User: Here are a DUF3240 family protein from Azohydromonas and a nanobody designed against it, both numbered sequentially.

Target: MATTVCLTLLVPTPVQQRVIDFLLAQDAAQVEFSMHAVAARGPLVRMQLDEERVLGFAARTEVKLLLPQPVCEALLPPLRALLAGCDGGFWITPVQRFEAFDATAAAAAGAA

Starting design: EVQLVESGGGLVQAGGSLRLSCVASGITISKTLQAWYRQPPGNERDWVATIYLDIIDYADSVKGRFTVSRDNAKNTLYLQMNSLEPEDTATYYCWDFKPDIWGQGTLVTVSS

The predicted pose of the binder on its target:
């Protein structure tokens, strides 16, 4: 796997658990992923939900995965199926450089 | 020991068909994520198709011509390739995500 990419999923916050569960079932120890809360506006999100207290913004979660590009392609079909019908979307960005701070930790993760 | 073994490759004329097989041992493929990849001569390995549970999808370049299927009783993954073109010439690999294991590949040559 030559090129690393960052796959970013913008999802409704309760939906993030489906993504997390999928990744954990697939041996998440070999996949770098993280998530954070965002306030989102734009055509990917519905702005008309009365239950949201954010003025003009929807609460969402971004889930980020660092993957070899071919693995990203293989994972998109199940991820699209898990997220079918949800507000949001995804984008893929190239990763110019990726290194662990601790070379010992990176070697151990690769060995495992 | 986990092992994937591809077979069914060969020489075929443009417009022809082939069926590739990937026999798995040491894992139960009905419970894991598999993909087909191909590596054209002198090029990088490209994603072709994914199967996970009942979810199947294809790269745009092969949609409508290639079909993935699975025989759970034989623990075997198939790739039916129809309407073959010279640009389909490649070594085809099956891959399983959970143990991150590849087959040895099977060569497909499509002559014009």
């Amino acid at each position: 796997m030559a090129t690393t990419v960052c796959l970013t999923l913008l999802v409704p916050t309760p939906v993030q658990q489906r993504v997390i569960d999928f990744l954990l079932a697939q041996d998440a120890a070999q996949v770098e992923f993280s998530m954070h809360a965002v306030a989102a506006r734009g055509p990917l999100v519905r702005m008309q939900l009365d239950e949201e207290r954010v003025l003009g913004f929807a609460a969402r979660t971004e889930v980020k995965l660092l993957l070899p590009q071919p693995v990203c392609e293989a994972l998109l079909p199940p991820l699209r199926a898990l997220l079918a019908g949800c507000d949001g979307g995804f984008w893929i960005t190239p990763v110019q450089r990726f290194e662990a701070f601790d070379a010992t930790a990176a070697a151990a993760a690769g060995a495992a | 020991e986990v092992q994937l073994v591809e077979s069914g490759g060969g020489l075929v004329q443009a417009g022809g068909s082939l069926r590739l097989s990937c026999v798995a041992s040491g894992i139960t493929i009905s419970k894991t994520l598999q993909a087909w990849y191909r590596q054209p001569p002198g090029n990088e390995r490209d994603w072709v198709a994914t199967i996970y549970l009942d979810i199947i999808d294809y790269a745009d370049s092969v949609k409508g011509r290639f079909t993935v299927s699975r025989d759970n009783a034989k623990n075997t993954l198939y790739l039916q390739m129809n309407s073959l073109e010279p640009e389909d010439t490649a070594t085809y690999y099956c891959w399983d995500f959970k143990p991150d294991i590849w087959g040895q590949g099977t060569l497909v040559t499509v002559s014009s």

How does the nanobody sit?

Expert: All poses and effects here are computed from predicted structures of the interface, not measured. Binder framework residues Y37 and W47, with T50, I55 and D57 of CDR2, cover the target's helical stretch from P70 to A81. Binder L33 and Y52 meet target F22, while W95 and F97 of CDR3 lie against target V71.

User: What happens to binding with L to M at position 33, T to M at position 50 and F to N at position 97?

Expert: It probably deteriorates sharply, and no reliable pose emerges. Binder T50 loses the hydroxyl suited to bonding with the target's A74 backbone, and polar N97 may fit poorly against target V31, V71 and L75. The starting design remains the working design.

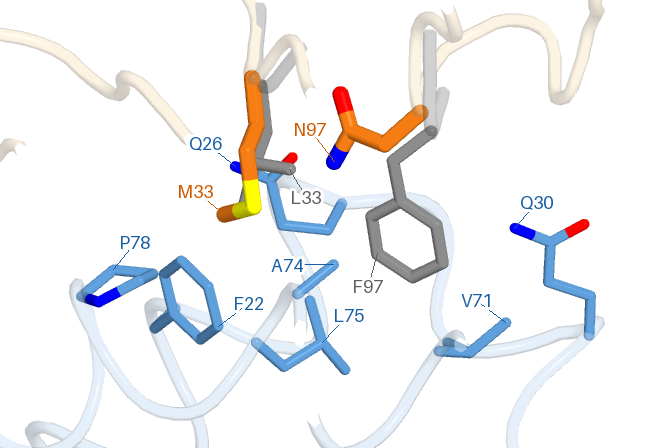
F to N at 97 and L to M at 33, overlaid on the earlier pose near target F22 and V71, with old side chains gray, new orange and target residues blue. Only one of the repeated predictions is pictured each time, with dashes for its possible hydrogen bonds; only those that persist from model to model count as bonds in the text.

User: How would you characterise the bound state with T to I at position 50, D to Y at position 57 and F to I at position 97?

Expert: It is predicted to be greatly destabilised, with no dependable pose. Isoleucine keeps threonine's branching but lacks its hydroxyl, and tyrosine may crowd target P77.

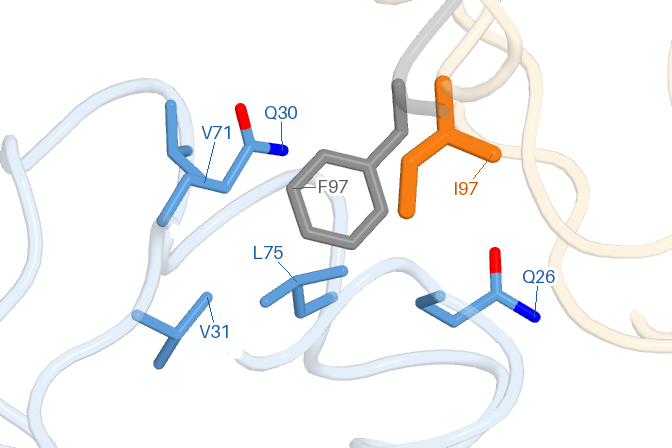
F to I at 97, overlaid on the earlier pose near target V31, V71 and L75.

User: What is the expected affinity change for F to L at position 97, P to L at position 99 and D to N at position 100?

Expert: An increase, making this the working design. Binder L97 trades target V31 and V71 for A28, keeping Q26, L75 and its backbone hydrogen bond to Q30. Binder N100 sits closer against Q30, L99 makes no lasting contact, and T50 slips off target P77. Smaller leucine may fit better beside the target's loop, but no substitution is isolated.

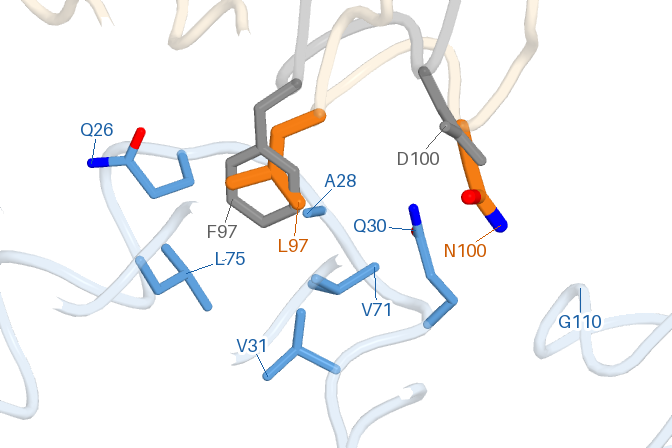
F to L at 97 and D to N at 100, near target A28 and Q30.

User: Evaluate the effect on affinity of L to F at position 33, Y to P at position 52 and W to T at position 95.

Expert: Predicted affinity falls steeply, and placement is uncertain. Proline cannot replace binder Y52's hydrogen bond to target Q26, and threonine offers target V71 much less surface than tryptophan.

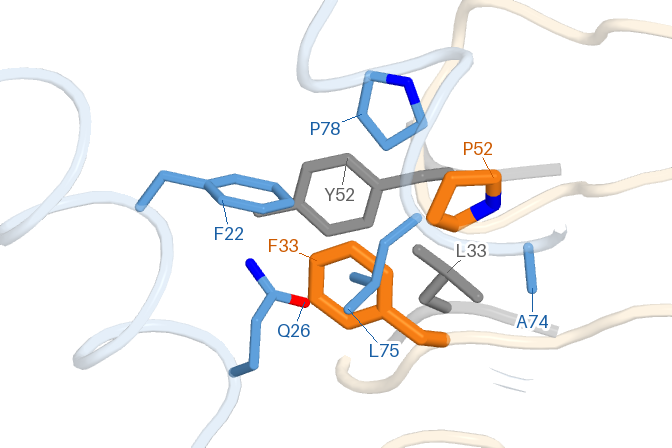
L to F at 33 and Y to P at 52, overlaid on the earlier pose near target F22 and Q26.

User: What happens with A to M at position 35, T to W at position 50 and Y to H at position 52?

Expert: Binding probably weakens greatly, leaving no trustworthy pose. Binder positions 35 and 50 both face target A74, where larger side chains may not fit.

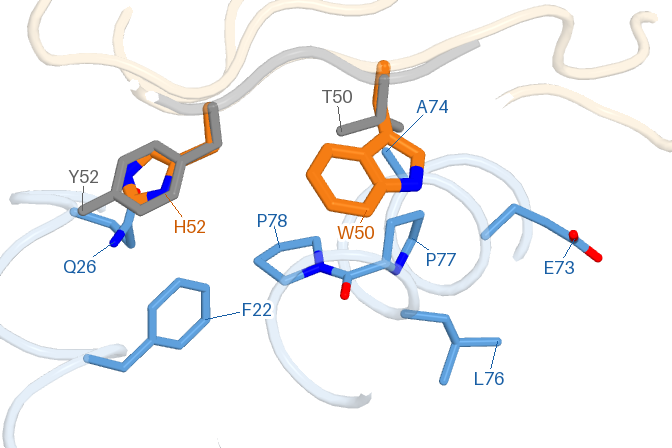
T to W at 50 and Y to H at 52, overlaid on the earlier pose near target Q26 and A74.

User: How does the bound state respond to L to Y at position 33, L to Y at position 97 and K to R at position 98?

Expert: It is severely destabilised in the prediction, and the pose is unresolved. Arginine could preserve binder K98's salt bridge with target D27, so the bulky tyrosines are plausible, unproven causes.

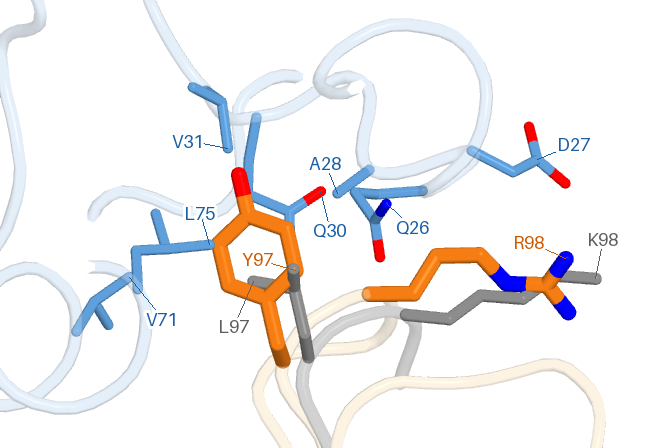
L to Y at 97 and K to R at 98, overlaid on the earlier pose near target D27 and Q30.

User: What affinity change is expected for I to L at position 55, L to Y at position 97 and N to S at position 100?

Expert: A large decrease. Binder Y97 gains target V31 and V71 but loses the backbone hydrogen bond to Q30. Binder S100 only grazes Q30, and L55 loses target A81. The extra aromatic contact apparently cannot offset these losses.

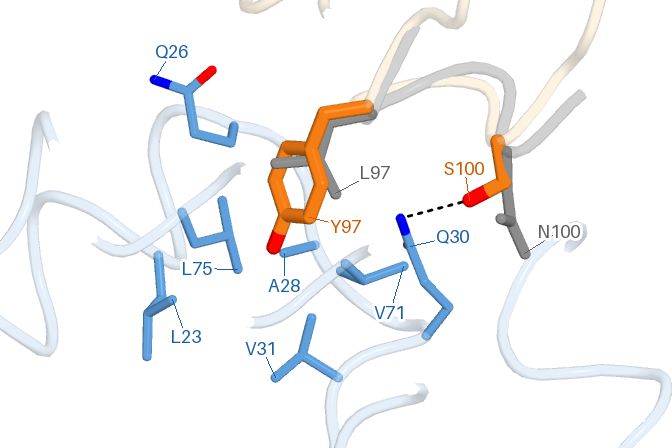
L to Y at 97 and N to S at 100, near target Q30, V31 and V71.

User: Evaluate L to V at position 33, A to Y at position 35 and N to D at position 100.

Expert: Modelled affinity drops heavily, without a credible pose. Binder A35 just brushes target A74, so a tyrosine ring there may push the helix away.

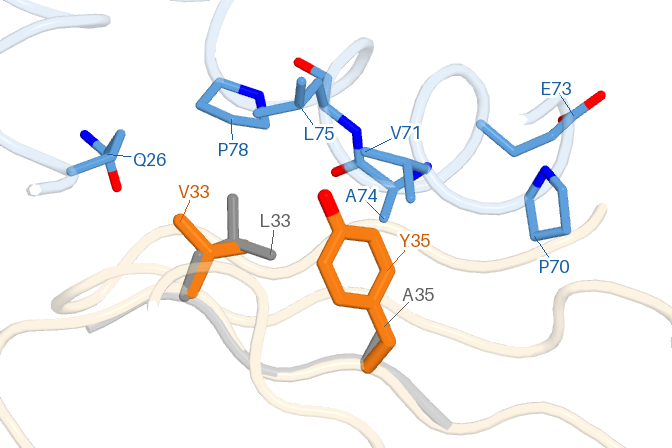
L to V at 33 and A to Y at 35, overlaid on the earlier pose near target A74 and L75.

User: What happens with L to F at position 33, T to K at position 50 and L to F at position 97?

Expert: Binding probably deteriorates badly, and placement is unreliable. The starting design accommodated F97, so suspicion falls more on the ring at 33 or on burying lysine against target A74.

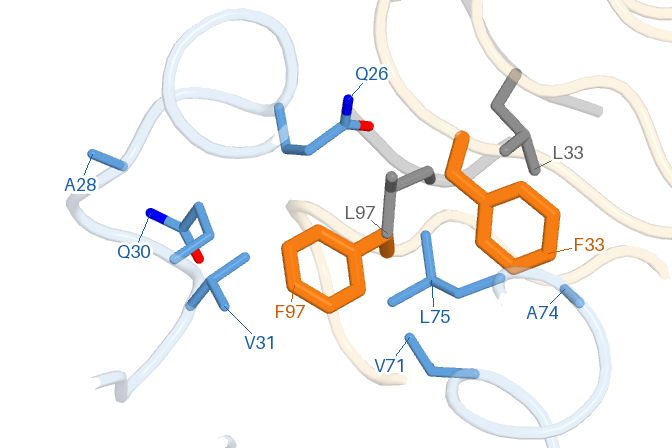
L to F at both 97 and 33, near target Q26, V71 and L75.

User: How is the bound state affected by Y to N at position 52, I to Y at position 55 and W to F at position 95?

Expert: It is predicted to be much less stable, with no settled pose. Asparagine may be too short to reach target F22 and Q26, and tyrosine too large beside target P77 and P78.

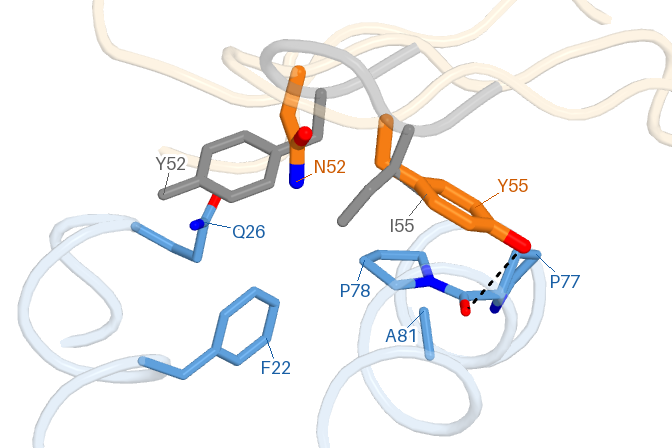
I to Y at 55 and Y to N at 52, near target F22, P77 and P78.

User: What is the expected affinity change for T to L at position 50, W to M at position 95 and L to G at position 97?

Expert: A steep decrease, with the pose undetermined. The variant gives up the hydroxyl facing target A74, the ring against V71 and the side chain meeting Q26, A28 and L75.

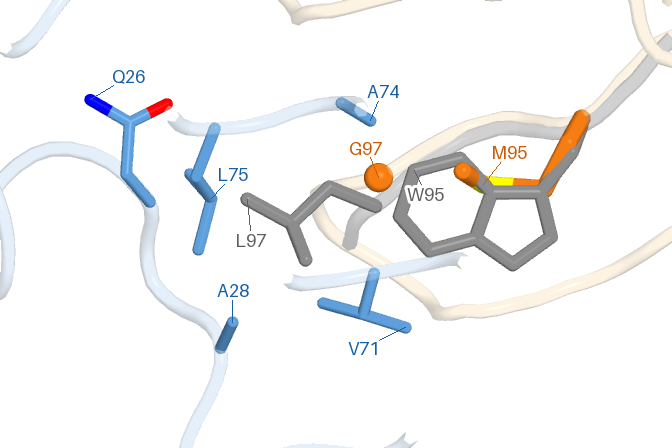
L to G at 97 and W to M at 95, overlaid on the earlier pose near target A28 and V71.

User: Evaluate I to L at position 29, S to E at position 30 and N to D at position 100.

Expert: There is no discernible effect on predicted affinity, so the working design stands. Binder positions 29 and 30 in CDR1 make no lasting contact, and D100 rests against target Q30 as the similarly shaped asparagine does.

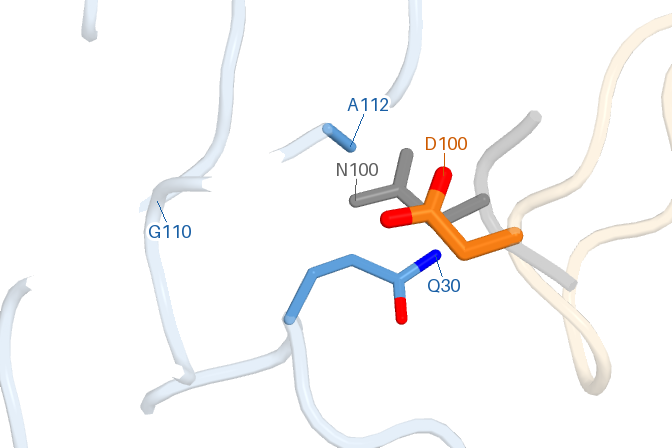
N to D at 100, near target Q30.

User: What happens with Y to L at position 52, I to M at position 55 and D to S at position 57?

Expert: Binding probably suffers greatly, and no clear pose appears. Leucine's side chain cannot hydrogen-bond to target Q26, and both other substitutions alter residues resting on target P77.

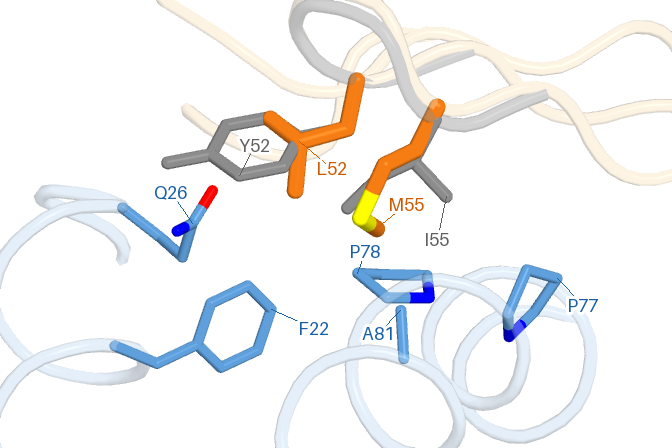
Y to L at 52 and I to M at 55, overlaid on the earlier pose near target Q26 and P77.

User: How would you characterise the bound state with L to K at position 33, D to R at position 57 and N to S at position 100?

Expert: It is strongly destabilised in the model, with no firm placement. Long, charged side chains may be ill suited beside nonpolar target L75, P77 and P78.

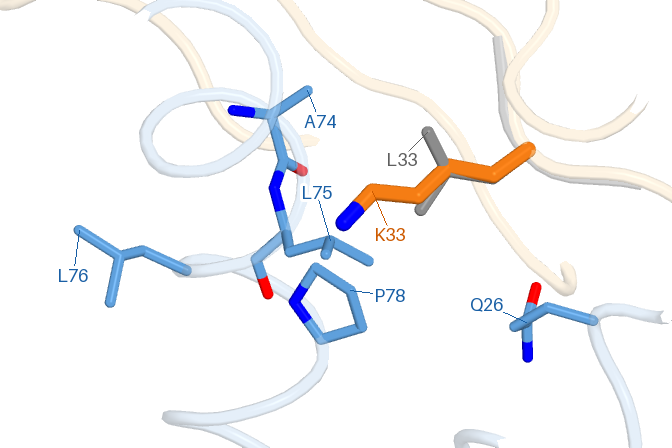
L to K at 33, overlaid on the earlier pose near target L75 and P78.

User: What affinity change is expected for Y to M at position 52, I to L at position 55 and N to H at position 100?

Expert: A large decrease, without a convincing pose. Methionine lacks the ring and hydroxyl that binder Y52 offers target F22 and Q26, though the accompanying substitutions may contribute.

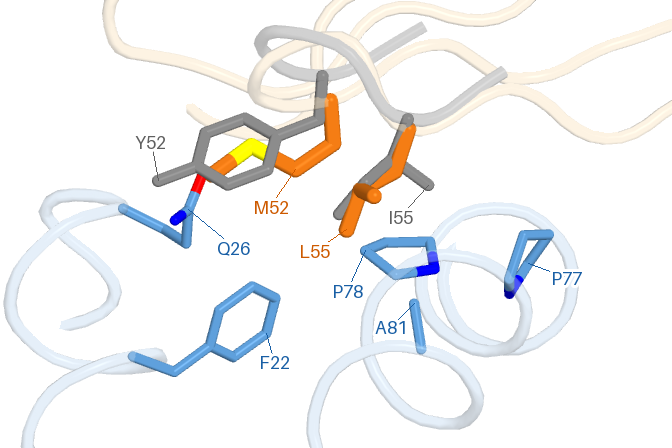
Y to M at 52 and I to L at 55, near target F22, Q26 and A81.

User: Evaluate S to E at position 30, T to R at position 32 and N to D at position 100.

Expert: Predicted affinity increases, and this becomes the working design. Binder D100 keeps target Q30, while E30 and R32 make no lasting contact, so these contacts do not explain the gain. Comparison with the earlier variant carrying E30 and D100 hints at R32, but that one also changed position 29.

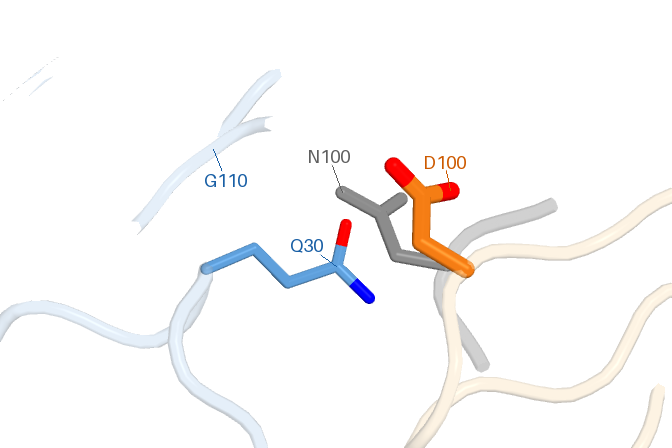
N to D at 100, near target Q30 and G110.

User: What happens with T to E at position 50, L to Q at position 97 and L to I at position 99?

Expert: Binding probably deteriorates severely, with no reliable pose. Glutamate would put a charge against target A74 and P77, and glutamine removes a nonpolar contact with target A28. Binder position 99 only skims target A112.

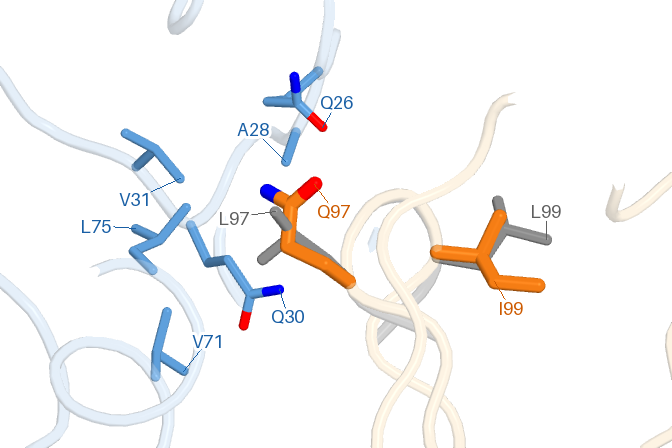
L to Q at 97 and L to I at 99, overlaid on the earlier pose near target Q26, A28 and Q30.

User: Which design is best overall, and what does this target want?

Expert: The working design with E30, R32, L97 and L99, and D100 restored, is predicted to bind far better than the start, with moderate confidence in its interface.

Final design: EVQLVESGGGLVQAGGSLRLSCVASGITIEKRLQAWYRQPPGNERDWVATIYLDIIDYADSVKGRFTVSRDNAKNTLYLQMNSLEPEDTATYYCWDLKLDIWGQGTLVTVSS

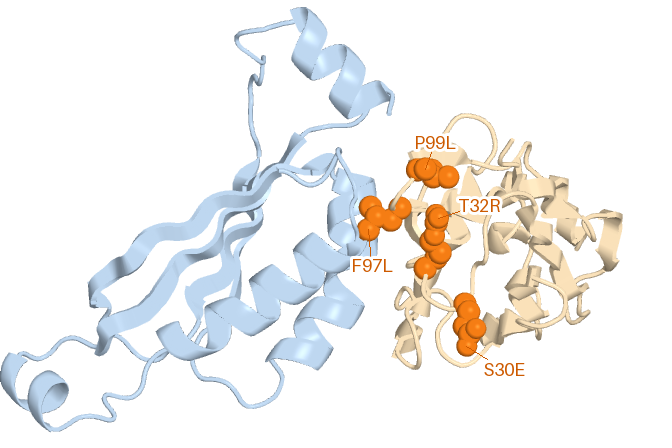
The final complex, target pale blue and binder pale orange, with side chains changed from the start as orange spheres.

The predictions favor keeping binder Y37 and the small, polar T50 hydrogen-bonded to the backbone of target P70 and A74. Binder W47, I55, D57 and W95 cover that helical face, while Y52 supplies an aromatic ring for target F22 and a hydrogen bond to Q26. At the target's loop, they favor binder leucine at 97 with its backbone bond to Q30, lysine at 98 paired with D27, and aspartate or asparagine at 100.

They disfavor bulk at binder position 35, bulk or charge at 33 and 50, and losing the aromatics Y52 and W95. Because substitutions always come in groups, each of these preferences remains an inference.